# Nanobody design against a Streptomyces hemerythrin domain-containing protein

A threonine stood out in the largely hydrophobic, helical site on the target, a hemerythrin domain-containing protein from an unclassified Streptomyces. Two charged side chains of the starting nanobody hydrogen-bonded to it.

Target sequence: MAHTMFQREFGLMPALVRGVDPGDQERRRTVAEHIEIVTAPFLKHLHAGDTYLMPKLLQRARPQQHEMIRTAAGHLTQMETVTSDLLAVLGEWRLNGTSGHRLADFLDDLVARVKVHADLMEEHLIPLFDEHITTTEWVEMIGTEAAGMPTRIMPVSFGMMMYEADPALIDGMFAGMPADVRLVLKEVASKAFAAHSTTVHGTAAPPRARAGDQGARRAE

Starting nanobody: QVQLVESGGGLVQPGGSLRLSCAASGFTHVIITMGWYRQAPGKQRELVARFIPFIFKDYADSVKGRFTISGDNAKNTVYLQMNSLKPEDTAVYYCNAEVVSREDTEDVYDYWGQGTQVTVSS

Computed backbone of the complex, before any changes:
């Protein structure tokens, strides 16, 4: 679920950066802000996976599955490092417009890493999470990812996640919320994403990471 | 308009307890968070606790384990239970709501209460 959002948004970023005219400070700021909006939840997602989920999975899975789990955990650590380095270059580019080519190269590298990790998760680790991680633990991890997130980006961030998400997984994530509140929140998030995507990508319907996919996937 | 009214402040001895309340009214906007901030003399306003309804609670490190935020949806009220109070907790406590309009969903707006004084005298 979250991996689909990250694959889509990161996959679009190298072209966004390369497409900023050197003198267009307003466009640079818009693109830089978009990158920050996606990377903040991404870092929290990686950190929660690395510090909360992967250790539990290692404790609970059979020994023959440990190498695969450690490989996935290694991906998280590597992506945390690359994302941190990327953020330093992003800050430089936002401030003075230098290093845009380097930033786009970092984003290309991250896109490839996200793809490799998402494929491993989808093919092999989702069944392990289903077997070993409780619904309560998933909810706890999601709360941890939300903690400290600036409120002003929450509607857009939720809308980004919902764009390709299985509606059943979204409803499950907010099951404790009264149905009428949930509907209004979904409406607000969807509108926030549509407006943001129009500003950043030129369309409320940016290219999907999983064109034609029905979205039967579980939240990561 | 969203209107926030705090109550429950006062003077308390160290180790004591207080319970702050914040009643919200004027629901033309979608509430994203409700929470409590505090400002001691000469300091910047700081987050104490915030509550994303039905989802999670977020606390400043200095109050974890001592303060509890909770909500009462029937009364549109959020509470801050403050236990084991210390002189360092002395501040004006402000209720905050962060909201979004359904028409302009990219902008998040803040609403603030007038504040309630909490004094922990040694």
């Amino acid at each position: 679920m979250a991996h689909t959002m990250f694959q889509r948004e990161f996959g679009l970023m190298p072209a966004l950066v390369r497409g900023v005219d050197p003198g267009d400070q307003e466009r640079r700021r818009t693109v830089a802000e978009h990158i920050e909006i996606v990377t903040a939840p991404f870092l929290k997602h990686l950190h929660a996976g690395d510090t909360y989920l992967m250790p539990k999975l290692l404790q609970r899975a059979r020994p023959q599955q440990h190498e695969m789990i450690r490989t996935a955990a290694g991906h998280l650590t590597q992506m945390e490092t690359v994302t941190s380095d990327l953020l330093a270059v992003l800050g430089e580019w936002r401030l003075n417009g230098t290093s845009g080519h380097r930033l786009a190269d970092f984003l290309d590298d991250l896109v490839a890493r996200v793809k490799v990790h998402a494929d491993l998760m989808e093919e092999h680790l989702i069944p392990l999470f289903d077997e070993h991680i409780t619904t309560t633990e998933w909810v706890e991890m999601i709360g941890t990812e939300a903690a400290g997130m600036p409120t002003r980006i929450m509607p857009v961030s939720f809308g980004m996640m919902m764009y390709e998400a299985d509606p059943a997984l979204i409803d499950g994530m907010f099951a404790g919320m009264p149905a009428d509140v949930r509907l209004v929140l979904k409406e607000v998030a969807s509108k926030a994403f549509a407006a943001h995507s129009t500003t950043v990508h030129g369309t409320a319907a940016p290219p999907r990471a999983r064109a034609g996919d029905q979205g039967a996937r579980r939240a990561e | 308009q969203v209107q926030l009214v705090e109550s429950g402040g006062g003077l308390v001895q160290p180790g004591g307890s207080l319970r702050l309340s914040c009643a919200a009214s004027g629901f033309t906007h979608v509430i994203i968070t409700m929470g409590w901030y505090r400002q001691a003399p000469g300091k910047q306003r700081e987050l104490v606790a915030r509550f994303i309804p039905f989802i999670f609670k977020d606390y400043a490190d200095s109050v974890k384990g001592r303060f509890t935020i909770s909500g009462d949806n029937a009364k549109n009220t959020v509470y801050l239970q403050m236990n084991s109070l210390k002189p360092e907790d002395t501040a004006v406590y402000y209720c905050n709501a962060e909201v979004v309009s359904r028409e302009d969903t990219e902008d998040v707006y803040d609403y603030w209460g007038q504040g309630t004084q909490v004094t922990v005298s040694s």

That threonine was target T151, and its partners were binder R50 and E98. Numbering is sequential along each chain, so positions up to 122 named here are the binder's and higher ones the target's. All structures, and all effects of edits on binding, were computed rather than measured. Each candidate was made from, and compared with, the best design so far, called the reference.

Candidate 1. D to V at position 58 (CDR2) and E to I at position 106 (CDR3) greatly reduced predicted binding. The two acids had rested against target A147 and A195, respectively. The candidate could not be placed reliably on the target, so no new contacts explained the loss.

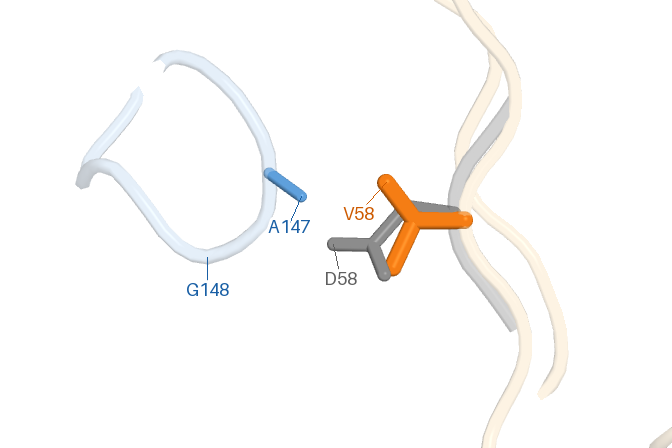
D to V at position 58, overlaid on the earlier pose near target A147 and G148, with the old side chain gray, the new one orange and target residues blue. Throughout, dashed lines are the polar contacts of just the one model drawn; only those that persist from model to model count as bonds in the text.

Candidate 2. With T to A at position 105 and E to N at position 106, both in CDR3, the design ranked worse. T105 had touched target V188, K191 and A192 and hydrogen-bonded to the A192 backbone. Alanine lacks the hydroxyl for that bond, a possible cause, although the new pose was uncertain.

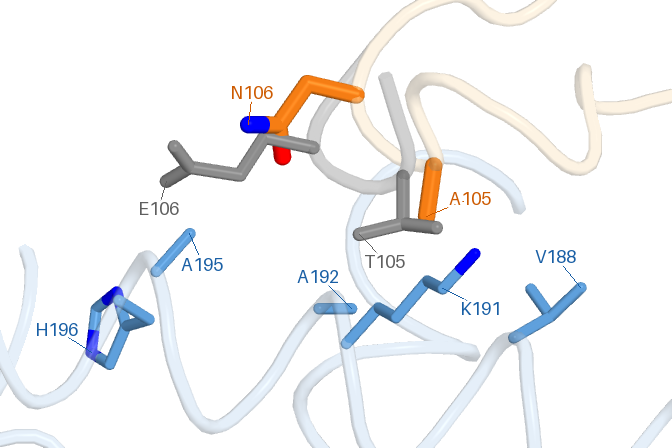
T to A at position 105 and E to N at position 106, with target V188, K191, A192 and A195.

Candidate 3. V to R at position 30 (CDR1) and P to Q at position 53 (CDR2) made predicted binding much weaker. V30 had lain against target V184 and V188, while P53 only grazed M177. No dependable pose emerged, but a charge beside two valines was probably a poor match.

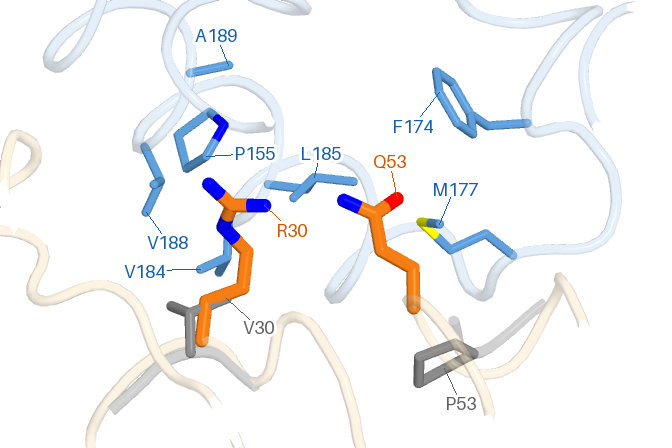
V to R at position 30 and P to Q at position 53, overlaid on the earlier pose near target M177, V184 and V188.

Candidate 4. V to F at position 30, P to L at position 53 and R to V at position 102 (CDR3) greatly improved predicted binding, and this candidate became the reference. F30 covered target V181, V184 and L185, and L53 reached F174. V102 gave up arginine's salt bridge to E187 but packed against E187 and V188 and kept the backbone hydrogen bond to K191. Added hydrophobic burial seemed to outweigh the loss of both that bridge and the bond from R50 to T151, though no edit was tested alone.

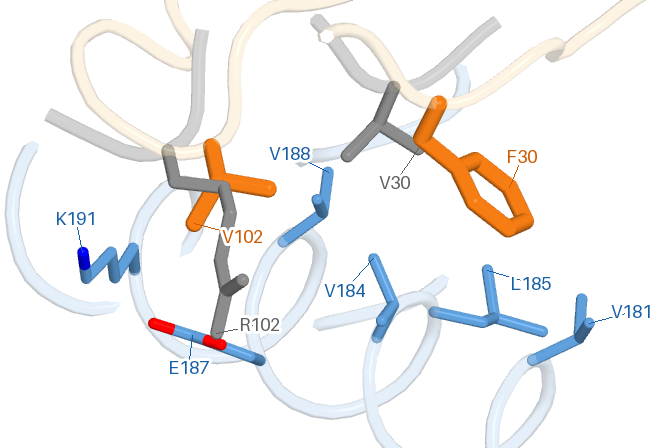
R to V at position 102 and V to F at position 30, with target V181, V184, L185, E187 and K191.

Candidate 5. After L to M at position 53, I to L at position 55 (CDR2) and T to M at position 105, the modelled interface deteriorated. M53 traded target F174 for F158 and L185, while L55 added G176 and M177. M105 reached K191 but lost the hydrogen bond to A192, and V102 lost its packing, which may have outweighed the gains.

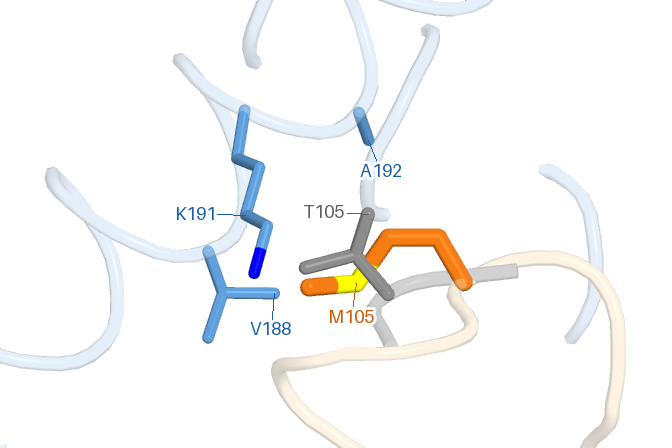
T to M at position 105, with target V188, K191 and A192.

Candidate 6. T to S at position 33 (CDR1) with T to I at position 105 ranked far worse. Either residue at 33 only brushed target T151. I105 exchanged V188 for K191 and lost the bond to A192, while L53 shifted off F174. The missing hydroxyl may have mattered, but the contacts did not explain so large a drop.

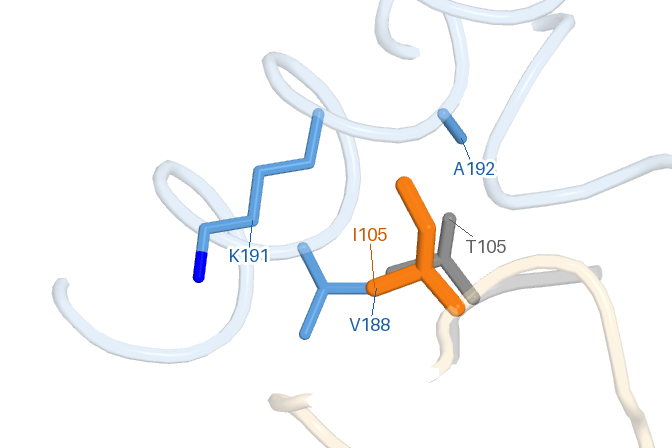
T to I at position 105, with target V188, K191 and A192.

Candidate 7. F to M at position 30 and V to A at position 102 were predicted to destabilize the complex. M30 held target L185 and gained V188 but left V181 and V184. A102 kept only E187, losing V188 and the backbone bond to K191. Both smaller side chains probably covered this helix less well.

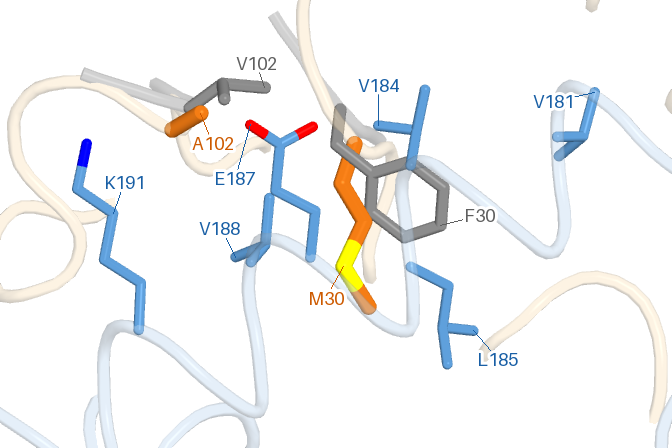
F to M at position 30 and V to A at position 102, with target V181, V184, L185, E187 and V188.

Candidate 8. F to L at position 30, D to N at position 58 and T to I at position 105 reduced predicted binding. L30 touched target V188 instead of V181, and N58 stayed on A147. I105 again gave up the bond to A192, a plausible cost that could not be separated from the other edits.

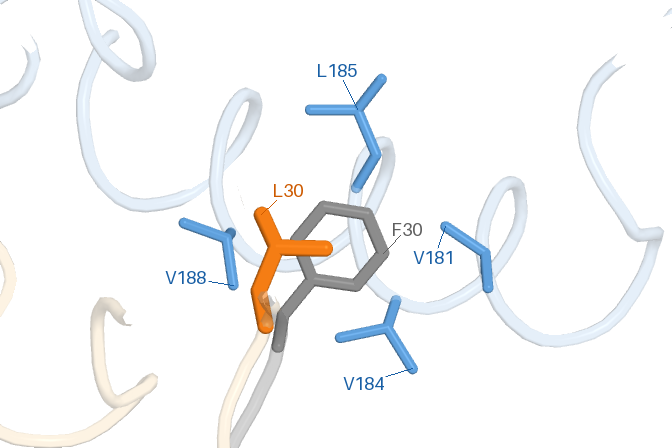
F to L at position 30, with target V181, V184, L185 and V188.

Candidate 9. With L to F at position 53, D to S at position 58 and V to I at position 100 (CDR3), predicted binding was weaker. F53 added target L185 and I100 added P155. However, S58 hardly reached A147, I52 left it, and R50 lost its bond to the A147 backbone. Loosening there may have cost more than the added bulk returned.

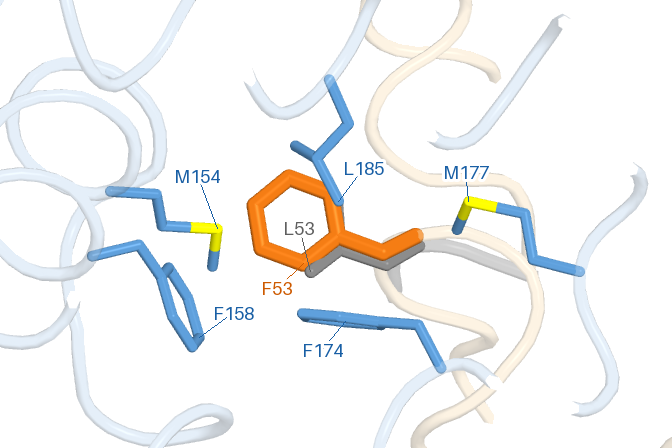
L to F at position 53, with target F158, F174, M177 and L185.

Candidate 10. T to V at position 33 with I to A at position 55 ranked better and became the reference. V33, like threonine, made little contact with target T151. A55 sat against M177 rather than F174, and L53 moved from F174 to F158, M177 and V181. The smaller residue at 55 may have let CDR2 settle into this hydrophobic patch, though V33 could also have contributed.

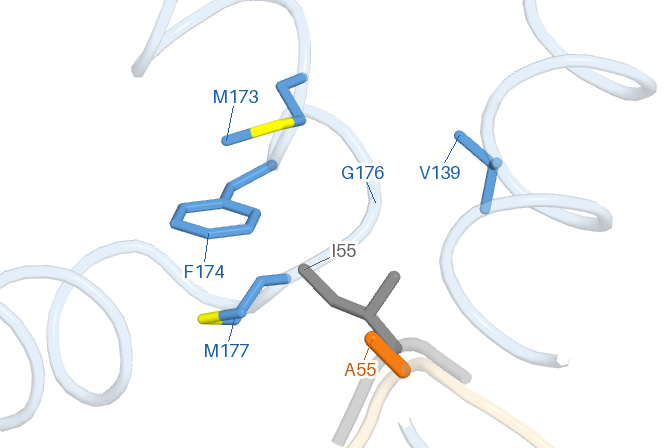
I to A at position 55, with target F174, G176 and M177.

Candidate 11. F to V at position 30, I to Q at position 32 (CDR1) and D to M at position 58 left predicted binding essentially unchanged, and the reference stayed. V30 only skimmed target V184, Q32 lost M154, and M58 remained on A147. Binder I31 moved onto V184, L185 and V188, apparently standing in for the missing ring.

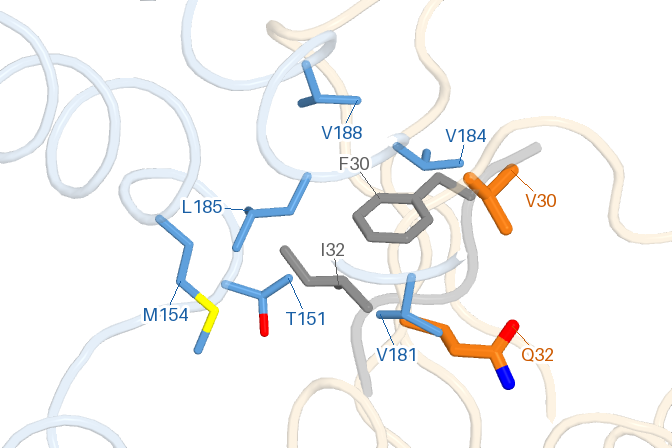
F to V at position 30 and I to Q at position 32, with target M154, V181, V184 and L185.

Candidate 12. F to H at position 30, I to L at position 52 (CDR2) and E to Y at position 98 (CDR3) sharply reduced predicted binding. F30 had covered target V181, V184 and L185, I52 had touched A147 and M154, and E98 had bonded to T151. A more polar ring at 30 or a bulky one at 98 may have fitted badly, but the pose was too uncertain to tell.

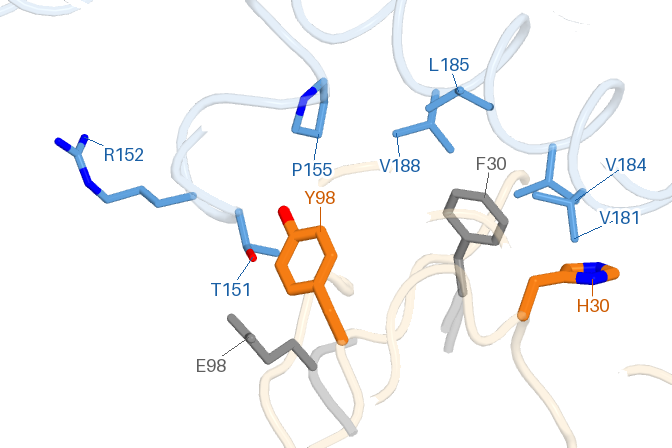
F to H at position 30 and E to Y at position 98, with target T151, V181, V184 and L185.

Candidate 13. F to R at position 30 with E to D at position 98 ranked worse. R30 formed a salt bridge with target D180 and kept V184, but left V181 and L185. D98 still bonded to T151, while R50 switched from A147 to M149 and T151. The new polar contacts apparently did not repay the lost hydrophobic packing.

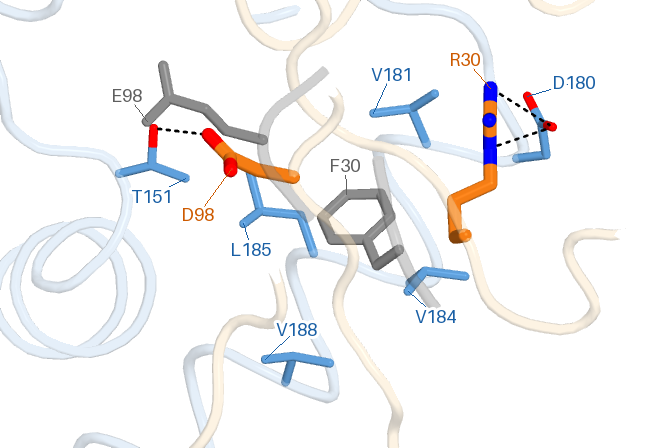
F to R at position 30 and E to D at position 98, with target T151, D180, V181, V184 and L185.

Candidate 14. I to L at position 32, F to W at position 56 (CDR2) and T to P at position 105 were predicted to stabilize the complex, and all were carried forward. L32 traded target M154 for T151 and P155. W56 left V139, kept I142, G143 and M177, and added A146, F158 and F174. P105 packed against V188, K191 and A192, replacing a threonine that no longer bonded to A192 in the reference. The broad indole ring was a plausible contributor, though it was not tested alone.

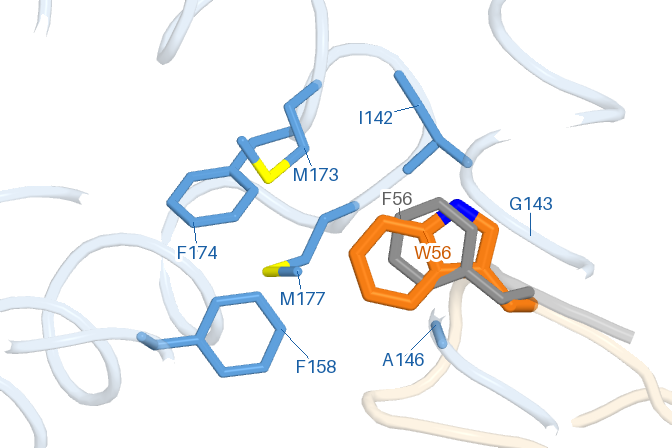
F to W at position 56, with target I142, G143, A146, F158, F174 and M177.

Candidate 15. Following R to M at position 50 (CDR2) and P to K at position 105, the modelled interface deteriorated. M50 touched target A147 but lacked arginine's hydrogen bonds to the A147 backbone and T151. The flexible K105 found no lasting contact, perhaps repelled by target K191.

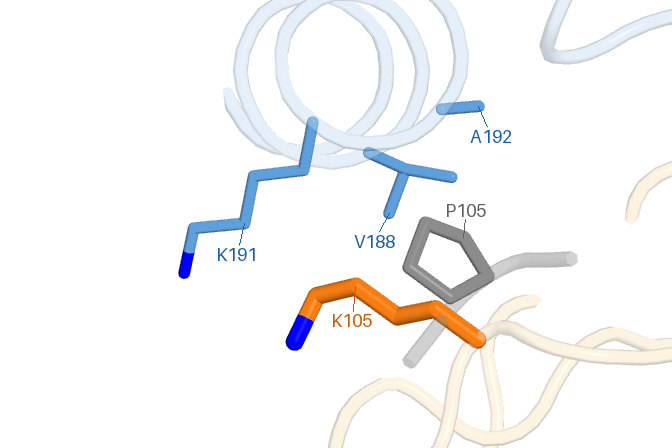
P to K at position 105, with target V188, K191 and A192.

Candidate 14 was the best overall, ranking far better than the start with a confidently modelled interface. It combined F30, L53 and V102 from candidate 4, V33 and A55 from candidate 10, and its own L32, W56 and P105.

Final nanobody: QVQLVESGGGLVQPGGSLRLSCAASGFTHFILVMGWYRQAPGKQRELVARFILFAWKDYADSVKGRFTISGDNAKNTVYLQMNSLKPEDTAVYYCNAEVVSVEDPEDVYDYWGQGTQVTVSS

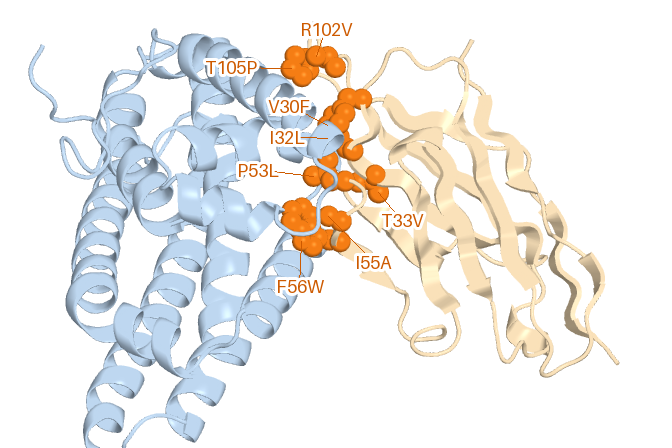
The final complex, with the target pale blue, the binder pale orange and side chains that differ from the start as orange spheres.

Because edits always came in groups, the preferences at single positions were inferences. The predictions favored broad hydrophobic coverage: phenylalanine at binder position 30 against target V181, V184, L185 and V188, tryptophan at 56 against I142, F158, F174 and M177, and leucine at 53 near a small residue at 55. In CDR3 they favored compact V102 and P105 around target V188 and K191. The best design also kept R50 and E98 bonded to T151, and D58 on A147.

Candidates ranked worse when they put arginine or histidine at 30, methionine at 50, methionine or phenylalanine at 53, or alanine, isoleucine, methionine or lysine at 105, or when they replaced E106. Overall, the predictions favored closely fitted nonpolar side chains around the hydrogen-bonded threonine of the target.